# A nanobody at the loops and strands of a bacterial NAD(P)-binding domain

A glycine, the one residue with no side chain to shield its backbone, sat between two glutamines where a loop of the target ran into a strand. That target was a bacterial NAD(P)-binding domain-containing protein, and the binder was a nanobody of 125 residues.

Target sequence: MKNILFIGASGFVGSAILKEALERGHSVTALIRDPAKLTIRHPNLNAVSGNASSADEITCTAKGMDVVISAYNPGWKNPNIYQEILATYPAIIAGTKRAGVGRLLVVGGAGSLNVTPGRSLIESGQIPASLLPGVKGQAEVYSRLLIPEKKLDWVFFSPSAELFSGKRTGNFRLGKDDLIVDGQGQSRISVQDYAAAMIDEMEHPAHHRERFTAGY

Starting nanobody: EVQLLESGGGLVQPGGSLRLSCAASGFYLFLKRMSWVRQAPGKGPEWVSGIGGIGGKTYYARSVKGRFTISRDNSKNTLYLQMNSLRAEDTAVYYCARDNYDNKDPSDVNGFEYRGQGTLVTVSS

Modelled complex:
């Protein structure tokens, strides 16, 4: 059993991870601007009103926790998504360290995964322009904020290119820096299997200050 | 909700050309294997062409290879079929379809998701 500070718990990916953590018997404090938006109810879940962009608020809520998990995303339709990602993740990192929490797991993005040697999904030109600000923002969290971070045991868990609502199967591949693509050109994982893989990593650390990925 | 809207059909003479469009919404086209399927009057559905997800590899039925070109514009979320050197036997309603994840035969029309009404192509003198 772990005591988790969870940021971004009300979103698509975050709610799947939250559900998985609670079903495994972990204790979760969810930092959320509006606790009424969190529809999951559980005796081990405590929702706390707060601002993920405030390192002070993260510090206060993370004290005594075993781990911080972030699925923070300001919204794919937010015209300032790039700026808000890059303003918020420094606060998450700083607040986690100041609280004395040594472990940070981040819901990553697929954009920096290689589709061919030396060529990322972003560099391939396949990503629609409407998605690029958010995809680039999350890629820069990895490259500019996490890679140079040496005082925190972080993980950047990049999903497959497509996260979808499906089933928890337990059958998926793990990888490092290469986008997992099947023989038909699809790169996908259910959000339930992604959540299971995230909580597996939290419970049994196999990655330390590095990125990993999962897919079918 | 997933939607697929076919357009661009019409009446054309043999040897002519048409470009079909399939506007997709509710998902991102570059993530999915997509196909064009046609159904001639009184016949069953026939696979025409496909394009893969990541990497975008293209596939063609033998009857259309060299005459038809499948392509996509990921920023417009639109799939295309350029049809050249049209023949009377190309007369059909054309549908775009999303691939079923479990479908291991890319030409198996029974594994596809069809969401639109199709677009009629008539090749006649």
């Amino acid at each position: 059993m772990k005591n988790i500070l969870f940021i971004g718990a009300s979103g698509f990916v975050g709610s799947a991870i939250l559900k998985e953590a609670l079903e495994r018997g972990h204790s979760v404090t969810a930092l959320i601007r509006d606790p009424a938006k969190l529809t999951i109810r559980h005796p081990n879940l405590n929702a706390v009103s707060g601002n993920a962009s405030s390192a002070d608020e993260i510090t206060c809520t993370a004290k005594g926790m075993d781990v911080v998990i972030s699925a923070y995303n300001p919204g794919w339709k937010n015209p300032n998504i790039y700026q808000e990602i890059l303003a918020t993740y420094p606060a998450i990192i700083a607040g986690t360290k100041r609280a004395g929490v040594g472990r940070l797991l981040v819901v990553g993005g697929a954009g920096s995964l290689n589709v061919t040697p030396g060529r990322s999904l972003i560099e391939s030109g396949q990503i629609p322009a409407s998605l690029l600000p958010g995809v680039k923002g999350q890629a820069e969290v990895y490259s500019r904020l996490l890679i140079p971070e040496k005082k925190l045991d972080w993980v950047f868990f990049s999903p497959s290119a497509e996260l979808f609502s499906g089933k928890r199967t337990g059958n998926f591949r793990l990888g490092k820096d290469d986008l997992i693509v099947d023989g038909q050109g699809q790169s996908r994982i259910s959000v339930q299997d992604y959540a299971a893989a995230m909580i597996d990593e939290m419970e049994h650390p196999a990655h330390h200050r590095e990125r990993f990925t999962a897919g079918y | 909700e997933v939607q697929l809207l076919e357009s661009g059909g019409g009446l054309v003479q043999p040897g002519g050309s048409l470009r079909l469009s399939c506007a997709a919404s509710g998902f991102y086209l570059f993530l999915k294997r997509m196909s064009w399927v046609r159904q001639a009057p009184g016949k069953g559905p026939e696979w025409v062409s496909g394009i893969g997800g990541i990497g975008g590899k293209t596939y063609y039925a033998r009857s259309v290879k060299g005459r038809f070109t499948i392509s996509r514009d990921n920023s417009k979320n639109t799939l295309y079929l350029q049809m050249n050197s049209l023949r009377a036997e190309d007369t059909a309603v054309y549908y775009c379809a999303r691939d079923n994840y479990d479908n291991k035969d890319p030409s198996d029309v029974n594994g596809f998701e069809y969401r639109g009404q199709g677009t009629l192509v008539t090749v006649s003198s």

All structures here were computed, and every verdict on binding came from a predicted score for the interface, with nothing measured. Residues are numbered sequentially along each chain, without an antibody numbering scheme.

In the starting model, the nanobody's first binding loop, CDR1, reached target residues including Pro128, Leu131 and Glu162. CDR2 lay against the glycine, target Gly185, while CDR3 met neighbouring Gln184. Framework residues Asn74 and Ser75 hydrogen-bonded to the target backbone at Gln126 and Ala129. Each step applied one or more swaps to the incumbent, the best design up to that point.

## Around Glu162 and Arg188

The first step, Leu31Lys/Lys32Val/Gly55Phe, was far inferior to the starting design by the score. In CDR1, Leu31 had rested against target Ala161 and Glu162, and Lys32 had formed a salt bridge with that glutamate. The backbone of Gly55, in CDR2, had hydrogen-bonded to target Gln126. The variant could not be placed reliably on the target, so the effects of moving a charge and enlarging a glycine could not be separated.

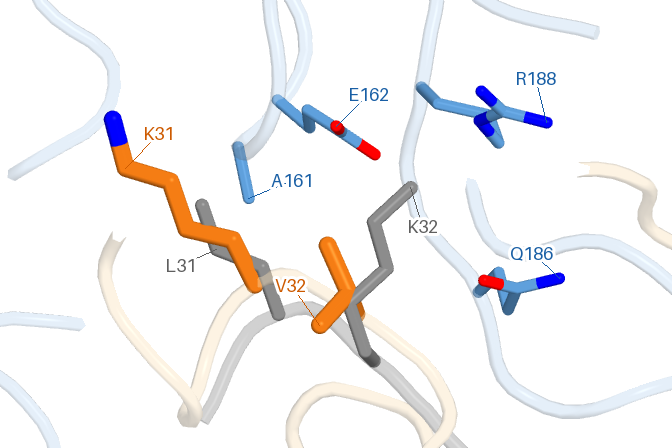
Leu31Lys/Lys32Val near target Ala161, Glu162 and Arg188, with old side chains in gray, new ones in orange and target residues in blue. Only one of the repeated predictions is pictured each time, with dashes for its possible hydrogen bonds; the text follows the consensus of the predictions, so the two can differ.

Tyr101Asp/Asn103Ser/Lys104Glu, all in CDR3, came out about level with the incumbent and was not kept. Tyr101 had only grazed the target, whereas Asp101 made a hydrogen bond to target Gln186 and a salt bridge with Arg188. Ser103 preserved the backbone hydrogen bond to target Gln184, which residue 104 merely brushed as either lysine or glutamate. A plausible new charge pair thus brought no net gain in this combination.

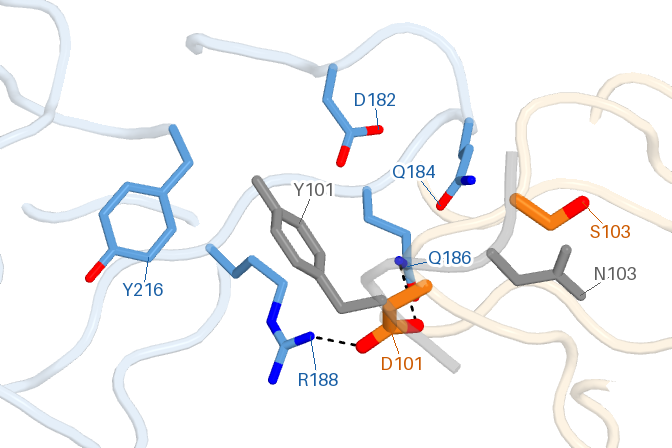
Tyr101Asp/Asn103Ser beside target Asp182, Gln184, Gln186 and Arg188.

## Gly185 and the neighbouring strands

With Tyr28Ile/Ile54Tyr/Tyr101Asp, the design was inferior by a wide margin. Tyr28 of CDR1 had leaned on Leu131 in a target helix. Ile54 of CDR2 had made a hydrophobic contact with target Leu179, while its backbone hydrogen-bonded to that of Gly185. No dependable model of the new complex emerged. Since Asp101 had been tolerated in the previous step, suspicion fell on the other two swaps.

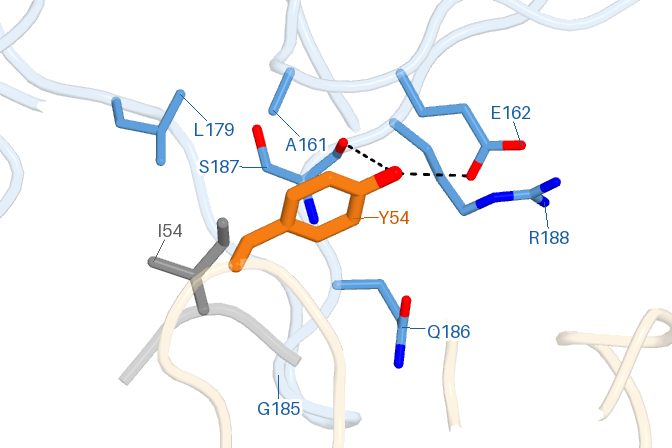
Ile54Tyr among target Ala161, Leu179, Gly185 and Ser187.

Gly53Tyr/Ile54Gln/Tyr101Trp also scored as far inferior to the incumbent. Gly53, in CDR2, had skimmed target Gln126, Gln184 and Gly185, and Tyr101 had been only loosely engaged. Both grew larger, while a polar amide replaced the hydrocarbon facing target Leu179. Crowding or a lost hydrophobic contact could have been responsible, but the variant's placement was too uncertain to tell.

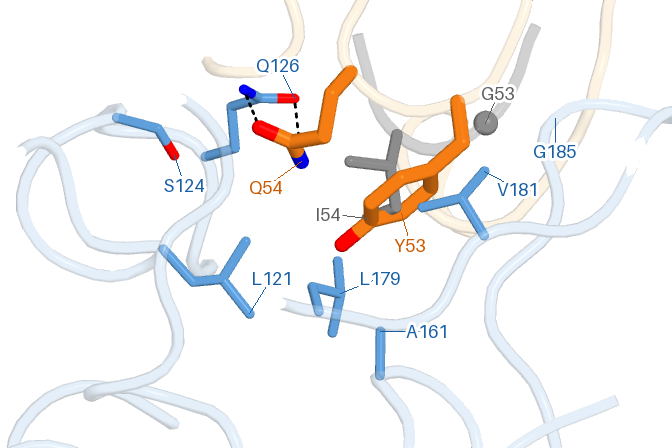
Gly53Tyr/Ile54Gln with target Leu121, Gln126, Leu179 and Gly185.

The single swap Lys32Trp was inferior by the score. Lys32 had paired with target Glu162 while sitting near the like charge of Arg188. Tryptophan hydrogen-bonded to the glutamate and lay against the arginine, but the binder's Arg33 lost its contact with target Gln184. The bulky indole may have disturbed its neighbour enough to outweigh any relief from charge repulsion.

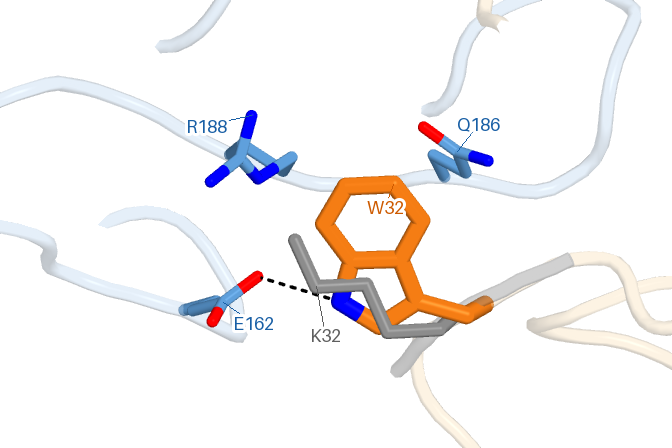
Lys32Trp next to target Glu162, Gln186 and Arg188.

Ile54Thr, on its own, proved far inferior. The isoleucine's contacts with target Leu179 and Gly185 gave way to a complex that could not be modelled with confidence. Threonine branches at the same carbon as isoleucine but is shorter and carries a hydroxyl, which suggested that this spot needed a larger nonpolar surface. Losing Ile54 might also have accounted for the two earlier steps that replaced it.

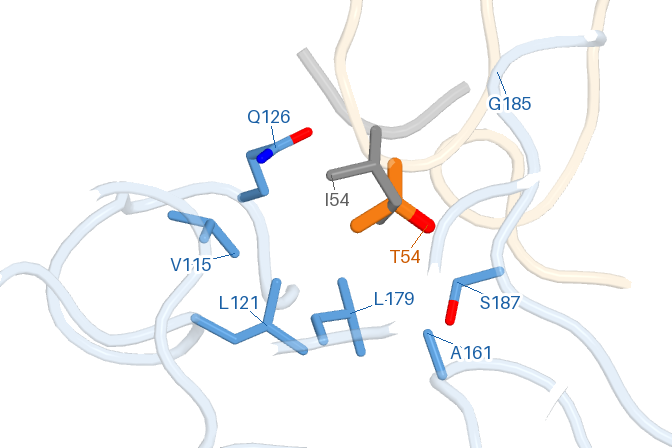
Ile54Thr surrounded by target Val115, Leu121, Leu179 and Gly185.

The score rated Arg33Leu/Gly53Gln/Asn103Tyr far inferior to the incumbent. All three original residues had been near target Gln184: Arg33 lay against it, Gly53 touched it lightly, and Asn103 made a backbone hydrogen bond to it. The new contacts could not be read reliably. A glutamine may have been too large for position 53, although this step did not isolate it.

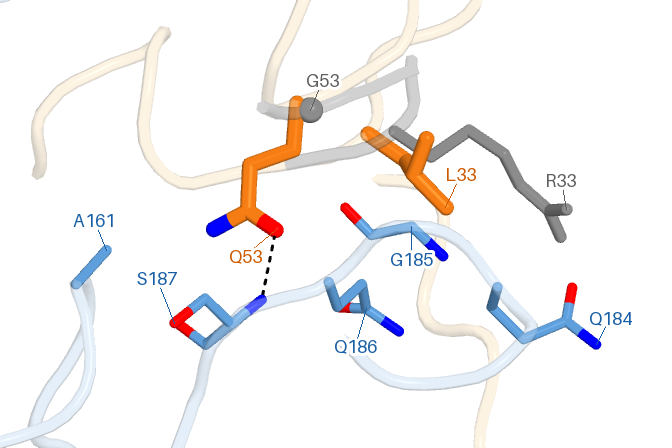
Arg33Leu/Gly53Gln facing target Gln184, Gly185 and Gln186.

## The Gln126 to Pro128 loop

Phe30Ile, in CDR1, left the design far inferior by the score, and the starting sequence remained the incumbent. The phenyl ring had covered target Gln126 and Pro128, and with isoleucine the nanobody found no convincing position. Aromatic faces often stack well on proline, so a flat ring probably offered something that hydrophobicity alone did not.

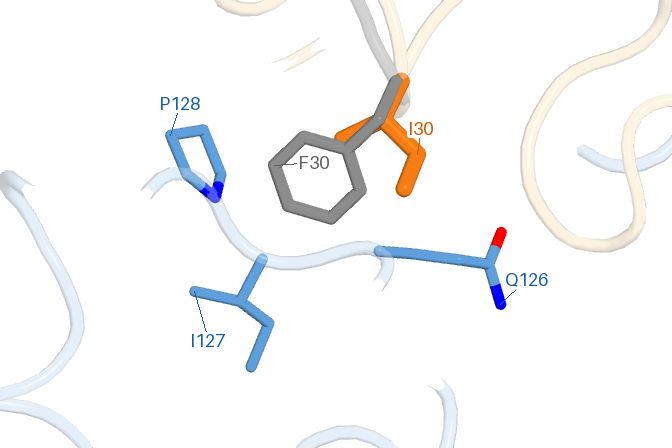
Phe30Ile, laid onto the earlier design's pose, beside target Gln126, Ile127 and Pro128.

## The Gln184 to Gln186 stretch

Gly53Ala/Asn100His/Pro106Ile was superior by the score and became the incumbent. Where glycine had made only glancing contacts, Ala53 settled against target Gln186. The CDR3 residues at 100 and 106 had no consistent contact with the target before or after. A methyl group filling a small gap was the simplest reading, but an indirect contribution from CDR3 remained possible.

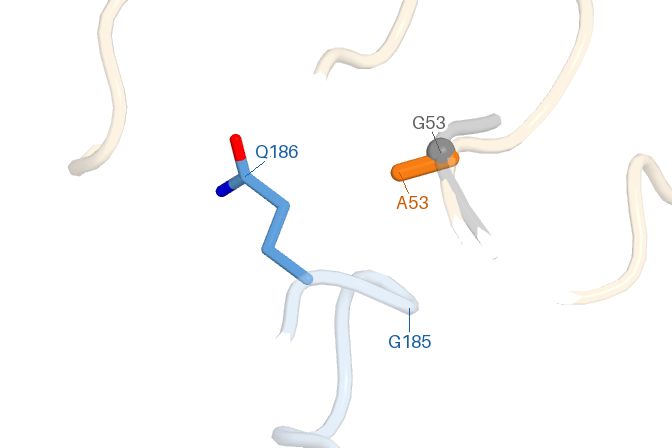
Gly53Ala alongside target Gly185 and Gln186.

Added to that design, Lys32Arg/Arg33Val/Asp108Asn was superior again, and all three swaps were carried forward. Arg32 only brushed target Glu162, so the salt bridge there was evidently dispensable in this setting. Val33 sat against target Gln186, where Arg33 had met Gln184, and residue 108 of CDR3 still made no lasting contact.

CDR2 also fitted more closely. Ala53 gained a main-chain hydrogen bond with the backbone of target Gln184 and a contact with Gly185, while Ile54 reached target Leu121. The compact valine may have let the loops sit closer, though no swap could be credited alone.

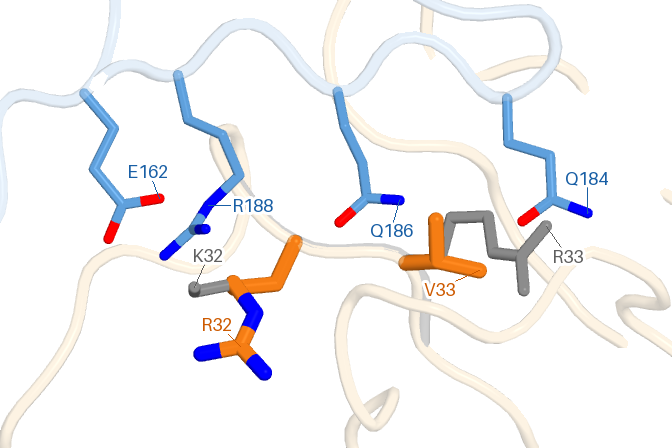
Lys32Arg/Arg33Val near target Glu162, Gln184, Gln186 and Arg188.

Tyr28Ser/Ala53Tyr/Gly55Ser turned out far inferior to this incumbent. It removed the ring that had met target Leu131, put a large ring where Ala53 had fitted against target residues 184 to 186, and replaced the glycine bonded to target Gln126. The resulting model was too uncertain to interpret. Every variant with a large residue at 53 had fared badly, consistent with limited room, but each had carried other swaps too.

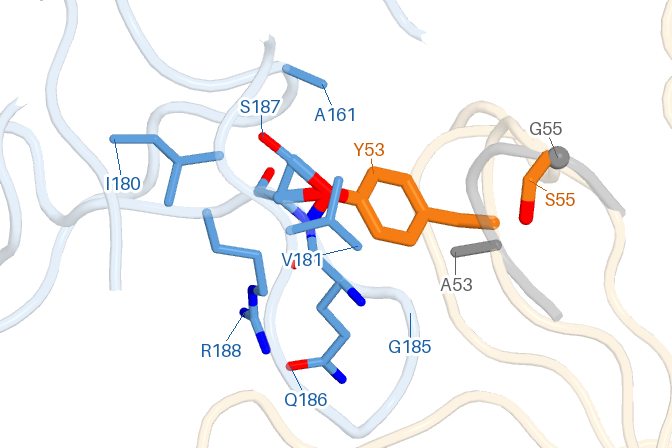
Ala53Tyr/Gly55Ser with target Val181, Gly185, Gln186 and Ser187.

Asp99Asn, in CDR3, gave a design superior by the score, which took over as incumbent. Asp99 had grazed target Gln186, and Asn99 made no regular contact at all, yet the binder's Val33 now also touched target Gln184. Removing a negative charge at nearly constant size may have helped the surrounding loops settle. The residue's own contacts did not explain the gain.

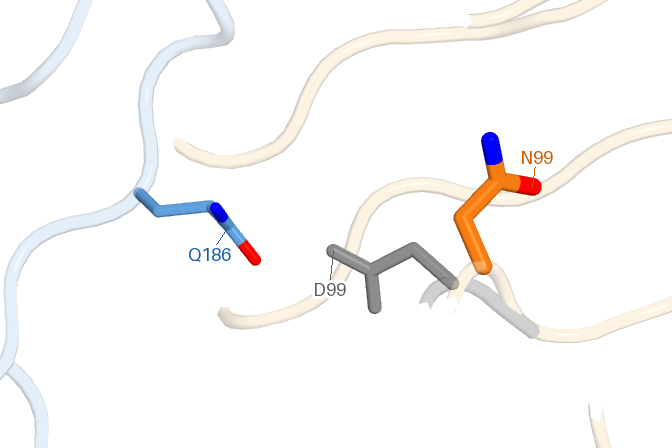
Asp99Asn shown with target Gln186.

Arg32Tyr/Gly52Leu/His100Asn roughly tied with the incumbent, which stayed in place. Tyr32 turned a faint contact with target Glu162 into a close one with a hydrogen bond. In CDR2, Leu52 pressed on target Gln184, which glycine had hardly reached. Residue 100 remained without a stable contact, while its neighbour Tyr101 gained one with target Gln186. As in the second step, extra contacts did not translate into stronger predicted binding.

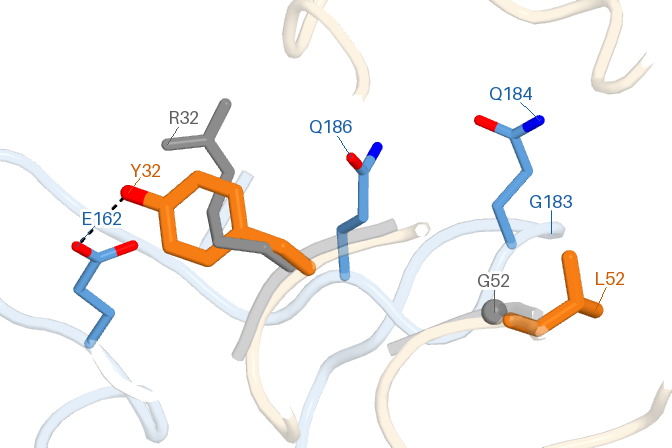
Arg32Tyr/Gly52Leu beside target Glu162, Gly183, Gln184 and Gln186.

## The Leu121 and Leu179 patch

By the score, Ile54Leu was inferior to the incumbent. Isoleucine had touched target Leu121, Leu179 and Gly185, but leucine kept only the Gly185 contact and lost the backbone hydrogen bond there. Elsewhere, the binder's Phe30 gained a contact with target Ile127, while Ser75 lost its bond to target Ala129. Because the two side chains are isomers, the result pointed to shape: branching next to the backbone seemed to suit this patch, provided the side chain was also large and nonpolar enough.

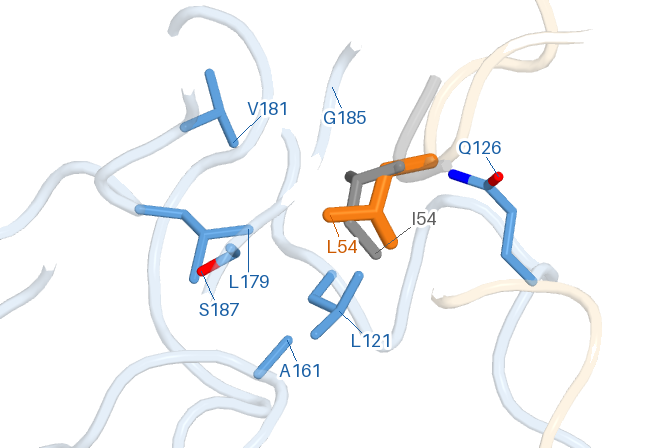
Ile54Leu among target Leu121, Leu179, Val181 and Gly185.

## The whole interface

The best design of the series carried Lys32Arg/Arg33Val/Gly53Ala/Asp99Asn/Asn100His/Pro106Ile/Asp108Asn. It was far superior to the start by the score, and its interface was predicted with confidence.

Final nanobody: EVQLLESGGGLVQPGGSLRLSCAASGFYLFLRVMSWVRQAPGKGPEWVSGIGAIGGKTYYARSVKGRFTISRDNSKNTLYLQMNSLRAEDTAVYYCARNHYDNKDISNVNGFEYRGQGTLVTVSS

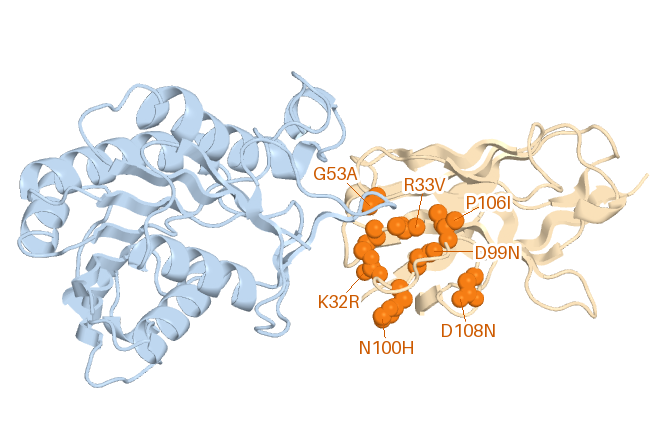
The final complex, with the target in pale blue, the nanobody in pale orange and side chains that differ from the start as orange spheres.

Two unchanged CDR3 residues were more engaged than at the start, a shift not traceable to one step. Tyr101 hydrogen-bonded to target Glu162 and Arg188, lay against that arginine, and made a backbone hydrogen bond to Gln186. Lys104 formed a salt bridge with target Asp182 and a backbone hydrogen bond to Gln184.

For a binder to this target, the predictions most clearly favored isoleucine at 54, against target Leu121, Leu179 and Gly185, and phenylalanine at 30, over target Pro128. Single swaps supported both, as well as neutral asparagine over aspartate at 99. On the weaker evidence of combined swaps, they favored compact nonpolar residues facing target Gln184 to Gln186: alanine at 53 and valine at 33. The best model also retained the binder's Tyr28 and Leu31 for side-chain packing, Gly55, Asn74 and Ser75 for hydrogen bonds, and Tyr101 and Lys104 for the target's charged residues, though none was tested alone.

The predictions disfavored threonine or even leucine at 54, isoleucine at 30, tryptophan at 32 and, less certainly, anything bulky at 53. Overall, they favored a close fit along the backbone around target Gly185 over simply adding salt bridges or larger side chains.